Q: The target is the Stage 0 sporulation protein A homolog from Bacillota: MSIVKKLVDVMNGSIEVETELGKETKFTLVLQHKVADNNLFLTKTDMSLVDEQQILQGKHVLLAEDNDLNAEIAITILEDMGLIVECIEDGIQCVTKMEQMPAKSYDLILMDVQMPHMDGYKATKTIRELSDEGKAHIPIVALTANAFEEDRKMAISKGMNDHIAKPIDVKKVEEVIISVLK

The starting antibody Fv, numbered sequentially along its heavy (HC) and light (LC) chains, is: VH: QVQLVESGGGVVRPGRSLRLSCAASGFGLRFVDMNWVRQAPGKGLEWVAYINRNGNQKYYRDSVKGRFTISRDDSKNTLYLQMNSLRTEDTAVYYCARGPRGFPFPGGGQSSMTVWGLGTTVTVSS VL: DIVMTQSPLSLSVTPGEPASISCRSSQSLQNSEGVNFLDWYLQKPGHSPQLLIYLVAIRHSGVPDRFSGSGSGTEYTLKISRVEAEDVGVYYCMQYLTGPPTFGQGTKLEIK

Predicted starting complex, target first:
């Protein structure tokens, strides 16, 4: 119950409980998603935008995130976009995974920059130094605490391709991932 | 904080049924694949059953096929093992175990078991 | 079923010294992409099993770096660079390339 409530609260939703003695308990979840802005009715959906969303379908993401709640939120958002997500827990695991797996096993890494044992910047440096060029040039997007341009510049200076601030915003994630995969 | 707690073990006669439960806390069961693994007294580990996070793929060891059913109720964050037609050789401690978060690595049959429960004892004797 | 054979089945080690445990499979654990599907687990006395290493060499979160795994095909090794008292227990390898997943018979590690 408390985990479900925390997830619902993070998504700006609500949960209702209906219970009667000797009967099953009913949980009603209302989740809020950002509605596309006023463009939903007037501009939308041209063929260029449809083509861009095809970029995401079936792509494999390696998510480096040590916090279960953050990982579950990210997995939910990314899978709703048609991505296939595998999660690992620190920078050392990320590096070892890239060393072991064939080239092109993953299309993208989402890397939390603050992880125990090896931070995301050190992990990125190590990945960029791999002798297999297909692995060394994999797109890497930083997950950062803040959305400042300074954070983006830091990520790029460390060999990453872009950044996404936490808490993860669906529109920003989609925008950045499409941009990096083009 | 992440925890798996099994319950429902006990002492039963051959041919009877038990239902094991595995309550998950600290994570959402719907994000992981789940396994049952057993250990007979004084013996090693033996994999029993697997269910993927979507619930549409289930696998069993041959000796329990047709007798055991793995299931999950993600709304209760609980995994189950229904054990029918129990035999003395089913006597063991039963563990539930979760796989990695997200989609398991393609190309393998099952996933690693990253978190294990405390175990519940099943004794089948005449 | 793939049979997993561990050696030694019992190991007694002086604290601070290295230990090495071997695991051999009856078939290659390598898939067509060159990935080997082998894990190592530790069961401490009176406790549930815990994952140490997955996919041959990846340490699970919280596992000390004195544990390392290596190998490919049919032969795999778990090394402990300096054994500590908390390392006592039974070590199992497990293959999961093909169903059913199968464990080795276990290696009991003790302190001298």
């Amino acid at each position: 119950m408390s985990i479900v409530k925390k997830l619902v609260d993070v998504m700006n939703g609500s949960i209702e409980v209906e219970t009667e003695l000797g009967k099953e308990t009913k949980f009603t979840l209302v989740l809020q998603h950002k509605v596309a802005d006023n463009n939903l009715f007037l501009t939308k959906t041209d063929m260029s935008l449809v083509d861009e969303q095809q970029i995401l379908q079936g792509k494999h993401v390696l998510l480096a995130e040590d916090n279960d709640l953050n990982a579950e939120i990210a997995i939910t958002i990314l899978e709703d976009m048609g991505l296939i997500v595998e999660c690992i827990e620190d920078g050392i695991q990320c590096v070892t995974k890239m060393e072991q797996m064939p080239a092109k096993s993953y299309d993208l890494i989402l890397m939390d920059v603050q992880m125990p044992h090896m931070d995301g910047y050190k992990a990125t440096k190590t990945i960029r130094e791999l002798s297999d060029e297909g692995k060394a040039h994999i797109p890497i997007v930083a997950l950062t605490a803040n959305a400042f341009e300074e954070d983006r510049k830091m990520a790029i200076s460390k060999g990453m391709n872009d950044h996404i601030a936490k808490p993860i915003d669906v529109k920003k994630v989609e925008e950045v991932i499409i941009s990096v995969l083009k | 904080q992440v925890q798996l707690v099994e319950s429902g073990g006990g002492v039963v006669r051959p041919g009877r049924s038990l239902r094991l439960s595995c309550a998950a806390s600290g994570f959402g069961l719907r994000f992981v694949d789940m396994n049952w693994v057993r250990q007979a007294p004084g013996k090693g580990l033996e994999w029993v059953a697997y269910i993927n996070r979507n619930g549409n793929q289930k696998y069993y060891r041959d000796s329990v096929k047709g007798r055991f059913t793995i299931s999950r109720d993600d709304s209760k964050n609980t995994l189950y093992l229904q054990m029918n037609s129990l035999r003395t050789e089913d006597t063991a401690v039963y563990y539930c175990a979760r796989g990695p978060r997200g989609f398991p690595f393609p190309g393998g049959g099952q996933s690693s078991m990253t978190v294990w429960g405390l175990g519940t004892t099943v004794t089948v004797s005449s | 079923d793939i049979v997993m054979t561990q050696s030694p089945l019992s190991l007694s080690v002086t604290p601070g010294e290295p230990a090495s445990i071997s695991c051999r499979s009856s078939q290659s654990l390598q898939n067509s992409e060159g990935v080997n599907f082998l894990d190592w687990y530790l069961q401490k006395p009176g406790h549930s099993p815990q994952l140490l290493i997955y996919l041959v060499a990846i340490r699970h979160s919280g596992v000390p770096d004195r544990f390392s795994g290596s190998g490919s095909g049919t032969e795999y090794t778990l090394k402990i660079s300096r054994v500590e008292a908390e390392d006592v227990g039974v070590y199992y390898c497990m293959q999961y390339l093909t169903g059913p997943p199968t464990f080795g018979q276990g290696t009991k590690l003790e302190i001298k």

A: All structures and binding outcomes here are computed predictions, with no measurements behind them.

Q: What does HC Phe105→Tyr do in CDR-H3?

A: Predicted binding is improved, and this mutant becomes the current lead. Both rings rest against target Met101. Tyrosine adds a hydroxyl while preserving the aromatic surface, but no new contact explains the gain.

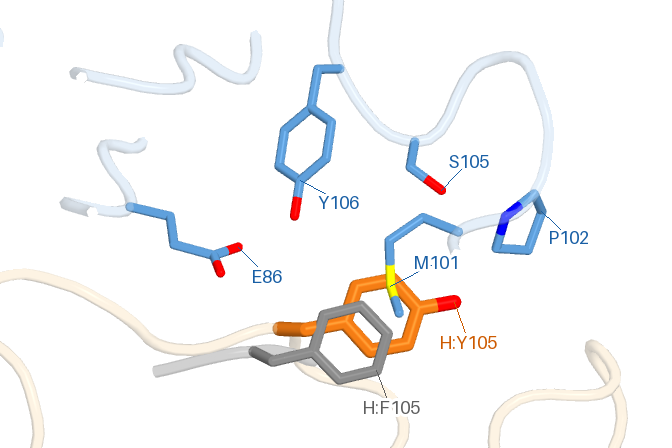
HC Phe105→Tyr near target Met101, with the old side chain gray, the new one orange and target residues blue. Only one of the repeated predictions is pictured each time, with dashes for its possible hydrogen bonds; some don't hold up in repeat predictions, and the text doesn't count them.

Q: And HC Arg101→Pro, in the same loop?

A: It comes out far behind in the prediction. Arginine forms salt bridges with target Asp68 and Glu89 and lies against Ala71, whereas uncharged proline meets only target Cys87. HC Arg98 picks up Asp68, but LC Ser61 loses its hydrogen bond to Glu89, so that acid may be left short of partners.

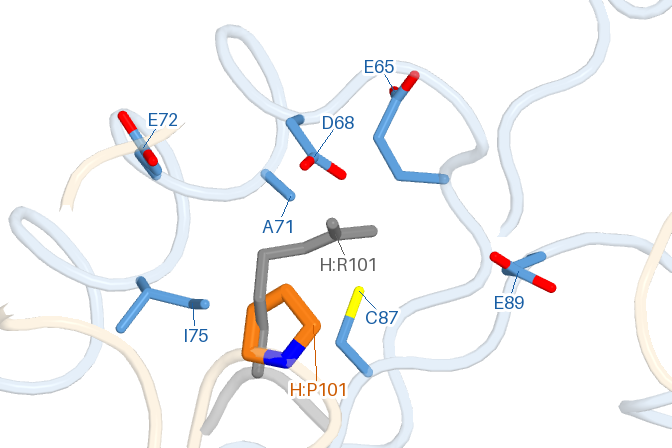
HC Arg101→Pro among target Asp68, Ala71, Cys87 and Glu89.

Q: What about LC Ile58→His with LC His60→Thr, both in CDR-L2?

A: The pair reduces predicted binding. Isoleucine spans Gln93, Thr96 and Lys97 on a target helix, while histidine keeps only Thr96. LC Thr60 gives up faint contacts with target Glu89 and Gln93, and neighboring hydrogen bonds to both disappear. A poorer fit along the helix is plausible, though the edits cannot be separated.

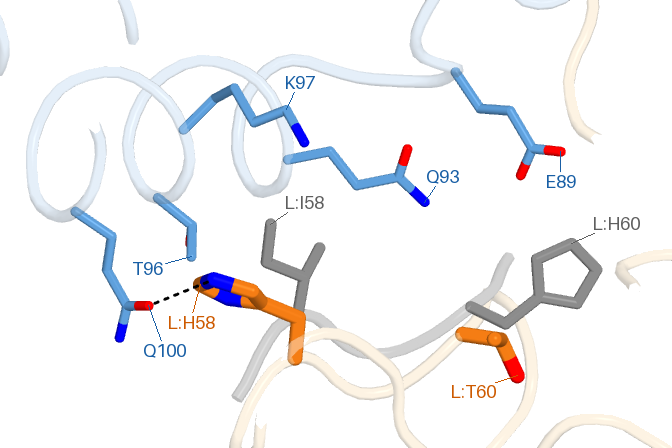
LC Ile58→His and LC His60→Thr beside target Glu89, Gln93, Thr96 and Lys97.

Q: How does HC Gly28→Ser in CDR-H1 fare alongside LC His60→Gln?

A: The prediction is about level, so the current lead stays. HC position 28 bonds to target Glu72 through its backbone, which serine can do as well as glycine. LC Gln60 only grazes target Glu89 and Gln93, like the histidine it replaces.

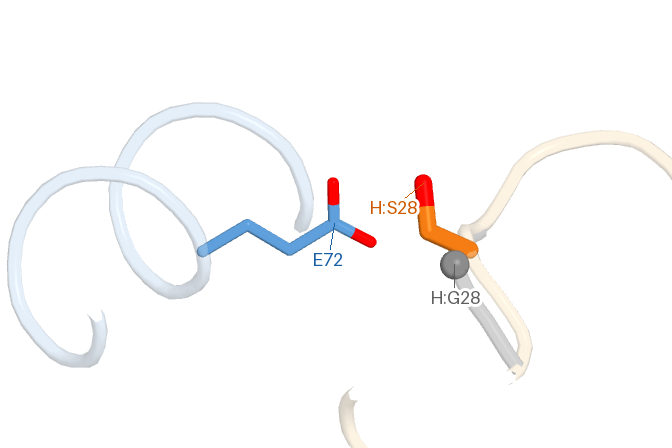
HC Gly28→Ser next to target Glu72.

Q: What happens with HC Arg53→His in CDR-H2 plus HC Phe103→His in CDR-H3?

A: Predicted binding is greatly reduced. In the current lead, HC Arg53 forms a salt bridge with target Glu79, while HC Phe103 leans on target Ile84 and shares a backbone hydrogen bond with Val85. The mutant cannot be placed reliably, so its contacts are unknown. Histidine, shorter and mostly neutral, is probably a poor stand-in for arginine, but either edit could contribute.

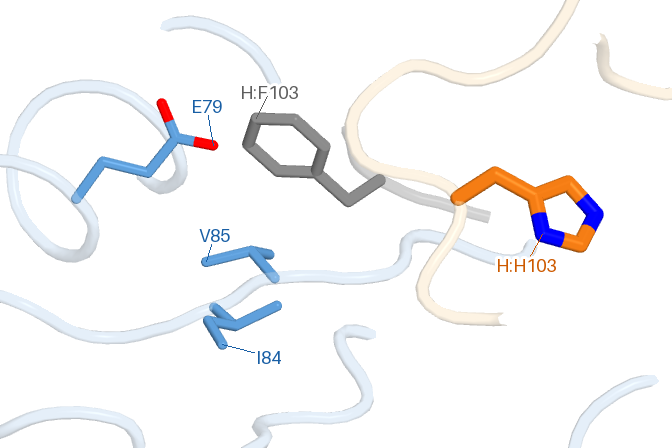
HC Phe103→His near target Glu79, Ile84 and Val85.

Q: Suppose HC Gly28→Ser and HC Arg101→Pro are combined?

A: That mutant falls behind in the prediction. The backbone bond to target Glu72 survives, but proline trades the arginine's salt bridges for glancing contacts with target Asp68, Ile75 and Cys87. Again HC Arg98 takes over Asp68, and LC Ser61 loses its bond to target Glu89.

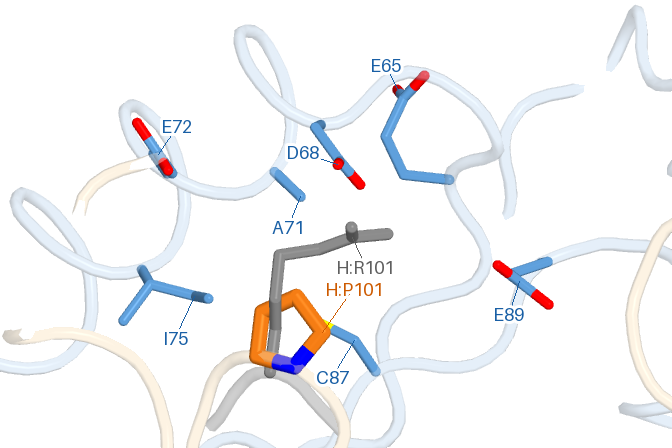
HC Arg101→Pro with target Asp68, Ile75, Cys87 and Glu89.

Q: What comes of HC Phe103→Ser with LC His60→Lys?

A: It comes out ahead in the prediction, and both edits join the current lead. Serine gives up the ring's contact with target Ile84 but keeps the backbone bond to Val85. Lysine, long and positive, forms a salt bridge with target Glu89, which histidine hardly reaches. Elsewhere, HC Phe27 and HC Arg98 engage target Asp68, and LC Ser61 now bonds to Glu89 through its backbone. Neither edit can take the credit alone.

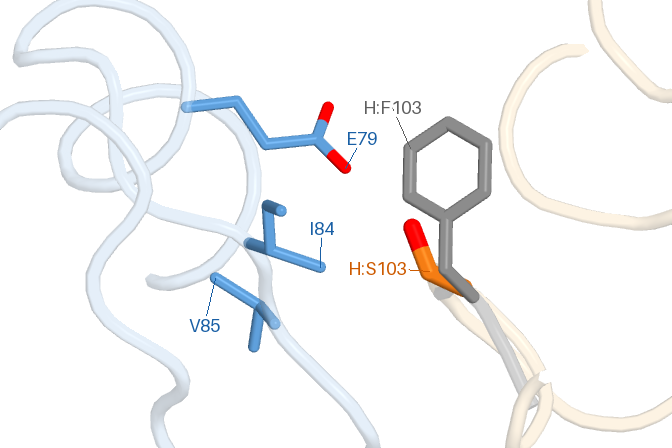
HC Phe103→Ser beside target Ile84 and Val85.

Q: And HC Tyr105→Asp together with LC Ala57→Lys in CDR-L2?

A: Predicted binding is essentially unchanged, and neither is kept. Aspartate exchanges the contact with target Met101 for a salt bridge to Lys97, but also sits near the like-charged target Glu86, so gains and costs may cancel. LC position 57 merely skims target Thr96 and Gln100 either way.

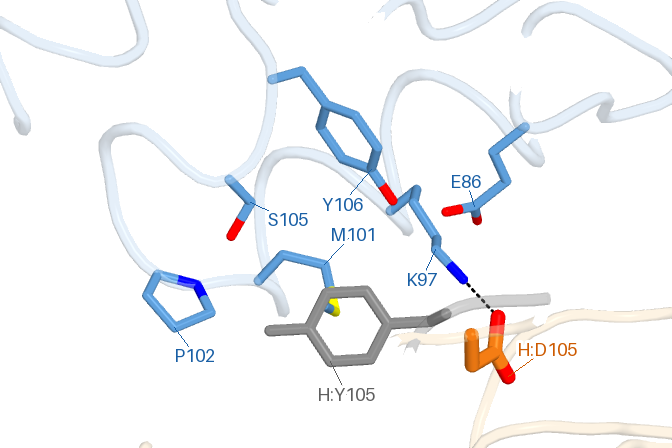
HC Tyr105→Asp among target Glu86, Lys97 and Met101.

Q: How about LC Glu33→Asp in CDR-L1, with LC Lys60→His?

A: This roughly ties with the current lead in the prediction and is set aside. Either acid just brushes target Pro102. Histidine loses the salt bridge to target Glu89, while LC Ser61 gains a hydrogen bond there, and HC Phe27 and HC Arg98 let go of target Asp68. The lysine's bridge therefore seems dispensable in this background.

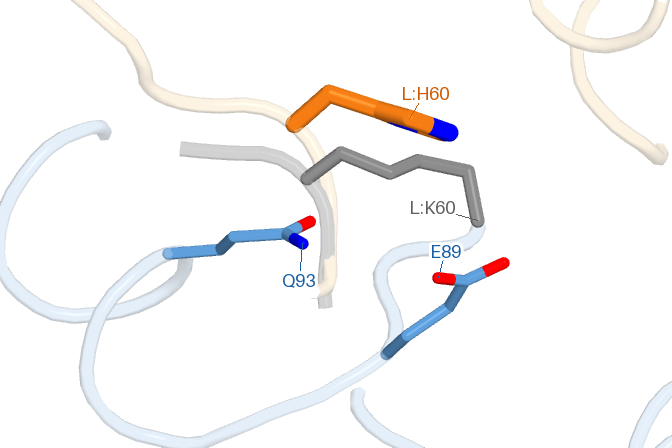
LC Lys60→His near target Glu89 and Gln93.

Q: What does HC Arg98→Lys do, at the base of CDR-H3?

A: It makes no appreciable difference to predicted binding, and arginine stays. Lysine keeps the charge but loses the salt bridge to target Asp68 and finds no lasting partner. HC Arg101 also pairs with Asp68, which may cushion the loss.

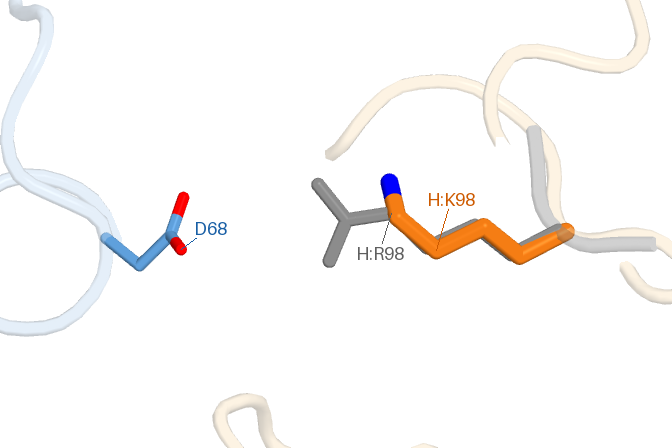
HC Arg98→Lys beside target Asp68.

Q: What if HC Arg101→Pro is paired with LC Pro100→Ser in CDR-L3?

A: Predicted binding improves, making this double mutant the current lead. Proline sits against target Cys87, giving up arginine's contacts with target Glu65, Asp68 and Ala71. LC position 100 has no stable target contact before or after, while HC Tyr105 gains one with target Glu86.

These contacts do not fully explain why proline fares differently here. Target Asp68 and Glu89 already have partners in HC Arg98 and LC Lys60, which may make HC Arg101 easier to spare. LC Ser100 could also act indirectly, and the two possibilities cannot be told apart.

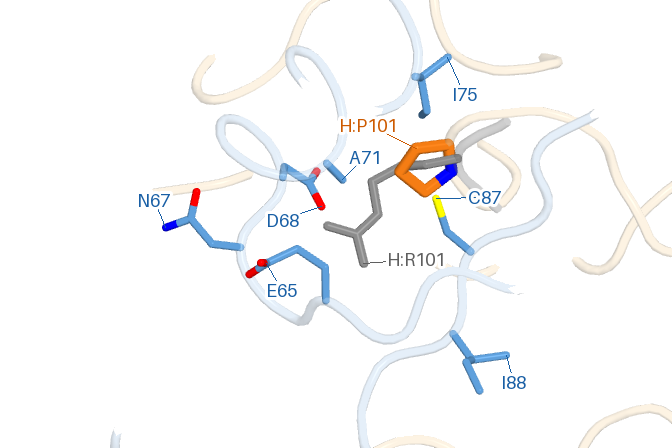
HC Arg101→Pro among target Glu65, Asp68, Ala71 and Cys87.

Q: How do HC Phe31→Tyr in CDR-H1 and HC Ser103→Lys do together?

A: They land far behind in the prediction. Tyrosine keeps the ring against target Glu72 and Ile75 and adds a hydrogen bond to Thr76. Lysine retains the backbone bond to target Val85 and reaches Ile84. The contacts do not account for the drop, a reminder that more contacts need not mean a better predicted interface.

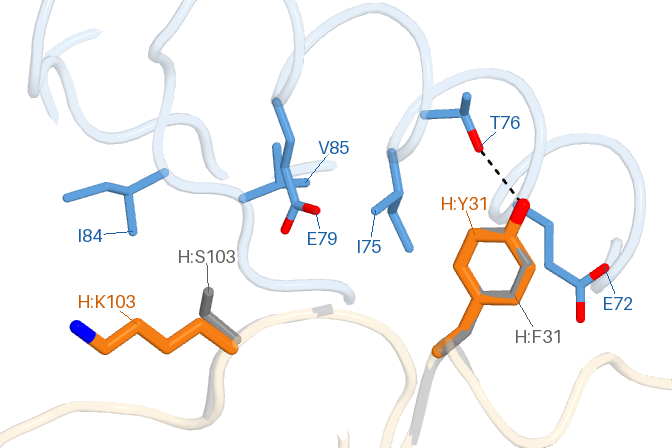
HC Phe31→Tyr and HC Ser103→Lys with target Glu72, Ile75, Thr76, Ile84 and Val85.

Q: And LC Ser61→Gln in CDR-L2?

A: Predicted binding holds about steady, so serine remains. Both residues lie against target Glu89 and bond to it through their own backbone. Glutamine adds a hydrogen bond to the backbone of Glu89, without evident benefit.

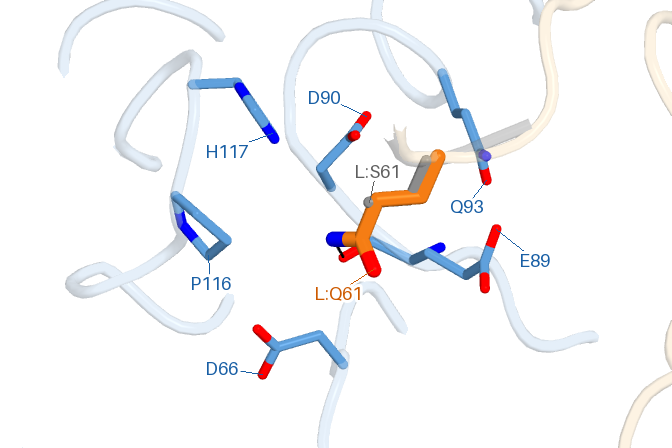
LC Ser61→Gln near target Glu89, Asp90 and Gln93.

Q: What about HC Phe31→Tyr with HC Arg53→His?

A: Predicted binding is reduced. Tyrosine again bonds to target Thr76, but histidine loses the salt bridge to target Glu79 and makes no consistent contact. That loss is a likely cause, although tyrosine is never tested alone and may share the blame.

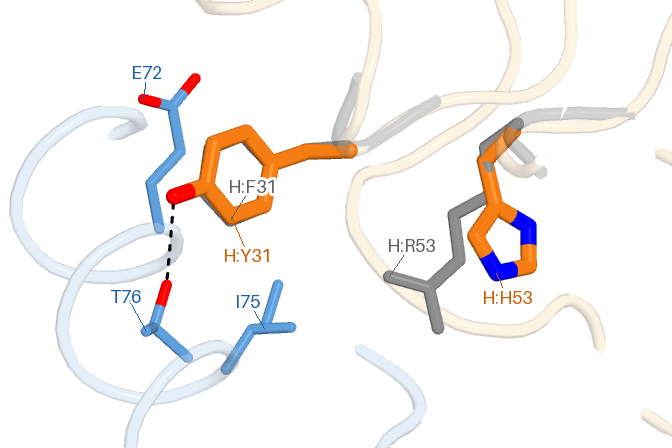
HC Phe31→Tyr and HC Arg53→His near target Glu72, Ile75 and Thr76, with the old binder laid onto the new pose.

Q: Where does LC Ile58→Glu come out?

A: Far behind the current lead in the prediction. Glutamate still touches target Thr96 and Lys97 and even forms a salt bridge with the lysine, but it loses Gln93. HC Tyr105 also loses its contacts with target Glu86 and Ser105. Together with the histidine mutant, this suggests that the helix prefers a branched, nonpolar partner, perhaps because pulling a polar group out of water costs too much.

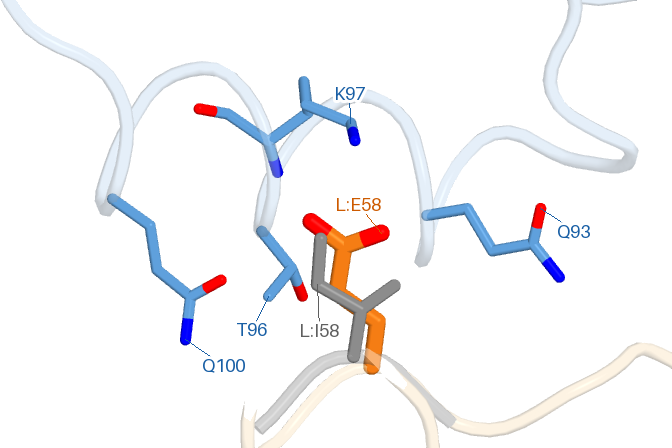
LC Ile58→Glu against target Gln93, Thr96, Lys97 and Gln100.

Q: What is the effect of HC Arg53→Trp?

A: Predicted binding drops sharply. No dependable arrangement of the complex emerges, so the new contacts are unknown. Tryptophan is bulky and uncharged, and its inability to replace the salt bridge to target Glu79 is a plausible reason.

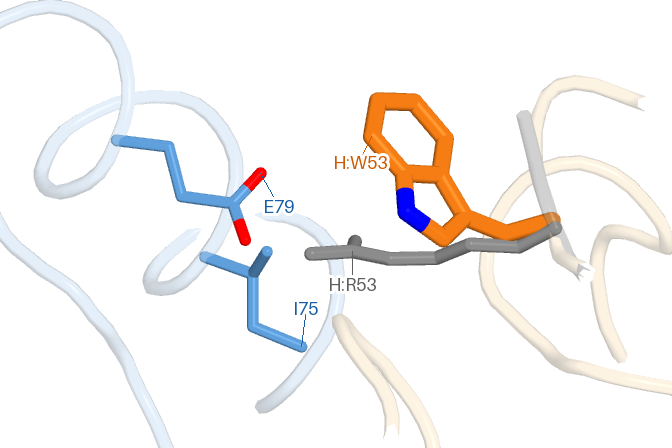
HC Arg53→Trp near target Ile75 and Glu79, with the mutant laid onto the earlier design's pose.

Q: And HC Arg53→Tyr with HC Pro100→Asn in CDR-H3?

A: This mutant also trails by a wide margin in the prediction, and its placement is uncertain. Tyrosine has no positive charge to offer target Glu79. HC Pro100 makes no persistent target contact, but replacing it could loosen the loop, so both edits may matter.

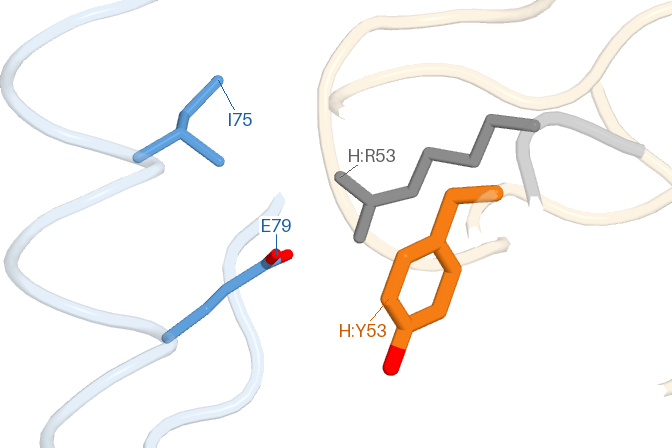
HC Arg53→Tyr near target Ile75 and Glu79.

Q: Which design is best overall?

A: The current lead, which is far ahead of the start in the prediction. It carries HC Arg101→Pro, HC Phe103→Ser, HC Phe105→Tyr, LC His60→Lys and LC Pro100→Ser: VH: QVQLVESGGGVVRPGRSLRLSCAASGFGLRFVDMNWVRQAPGKGLEWVAYINRNGNQKYYRDSVKGRFTISRDDSKNTLYLQMNSLRTEDTAVYYCARGPPGSPYPGGGQSSMTVWGLGTTVTVSS VL: DIVMTQSPLSLSVTPGEPASISCRSSQSLQNSEGVNFLDWYLQKPGHSPQLLIYLVAIRKSGVPDRFSGSGSGTEYTLKISRVEAEDVGVYYCMQYLTGSPTFGQGTKLEIK

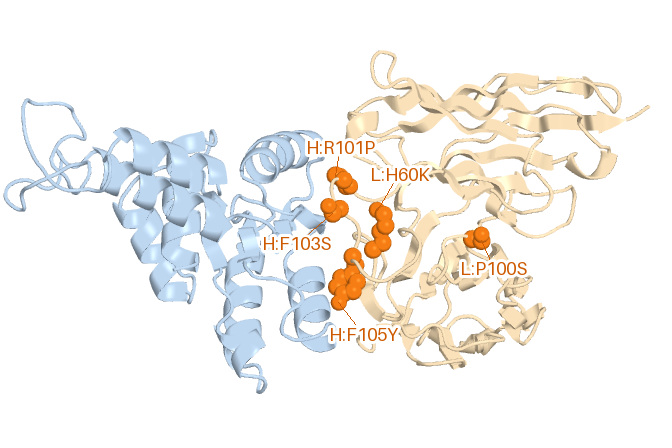
The final complex, with the target pale blue, the binder pale orange and side chains that differ from the start as orange spheres.

Q: What does this target want from a binder?

A: The predictions most clearly favor arginine at HC 53, facing target Glu79, and a nonpolar isoleucine at LC 58, against target Gln93, Thr96 and Lys97. Every mutant replacing either falls behind. In the best model, HC Phe31 also lays a ring on target Glu72 and Ile75, while HC Tyr105, LC Val35 and LC Leu55 gather around target Met101. Tyrosine is favored over phenylalanine at HC 105.

Target Asp68 and Glu89 meet positive side chains, HC Arg98 and LC Lys60, though each bridge appears dispensable while HC Arg101 is present. HC positions 28 and 103 bond through their backbones to target Glu72 and Val85, and small residues suffice at both.

The predictions argue against aromatic replacements at HC 53, an acid at LC 58, and HC Tyr31 combined with HC Lys103. They favor proline at HC 101 only in the company of the best design's other edits, and they do not reliably reward an extra hydrogen bond or salt bridge.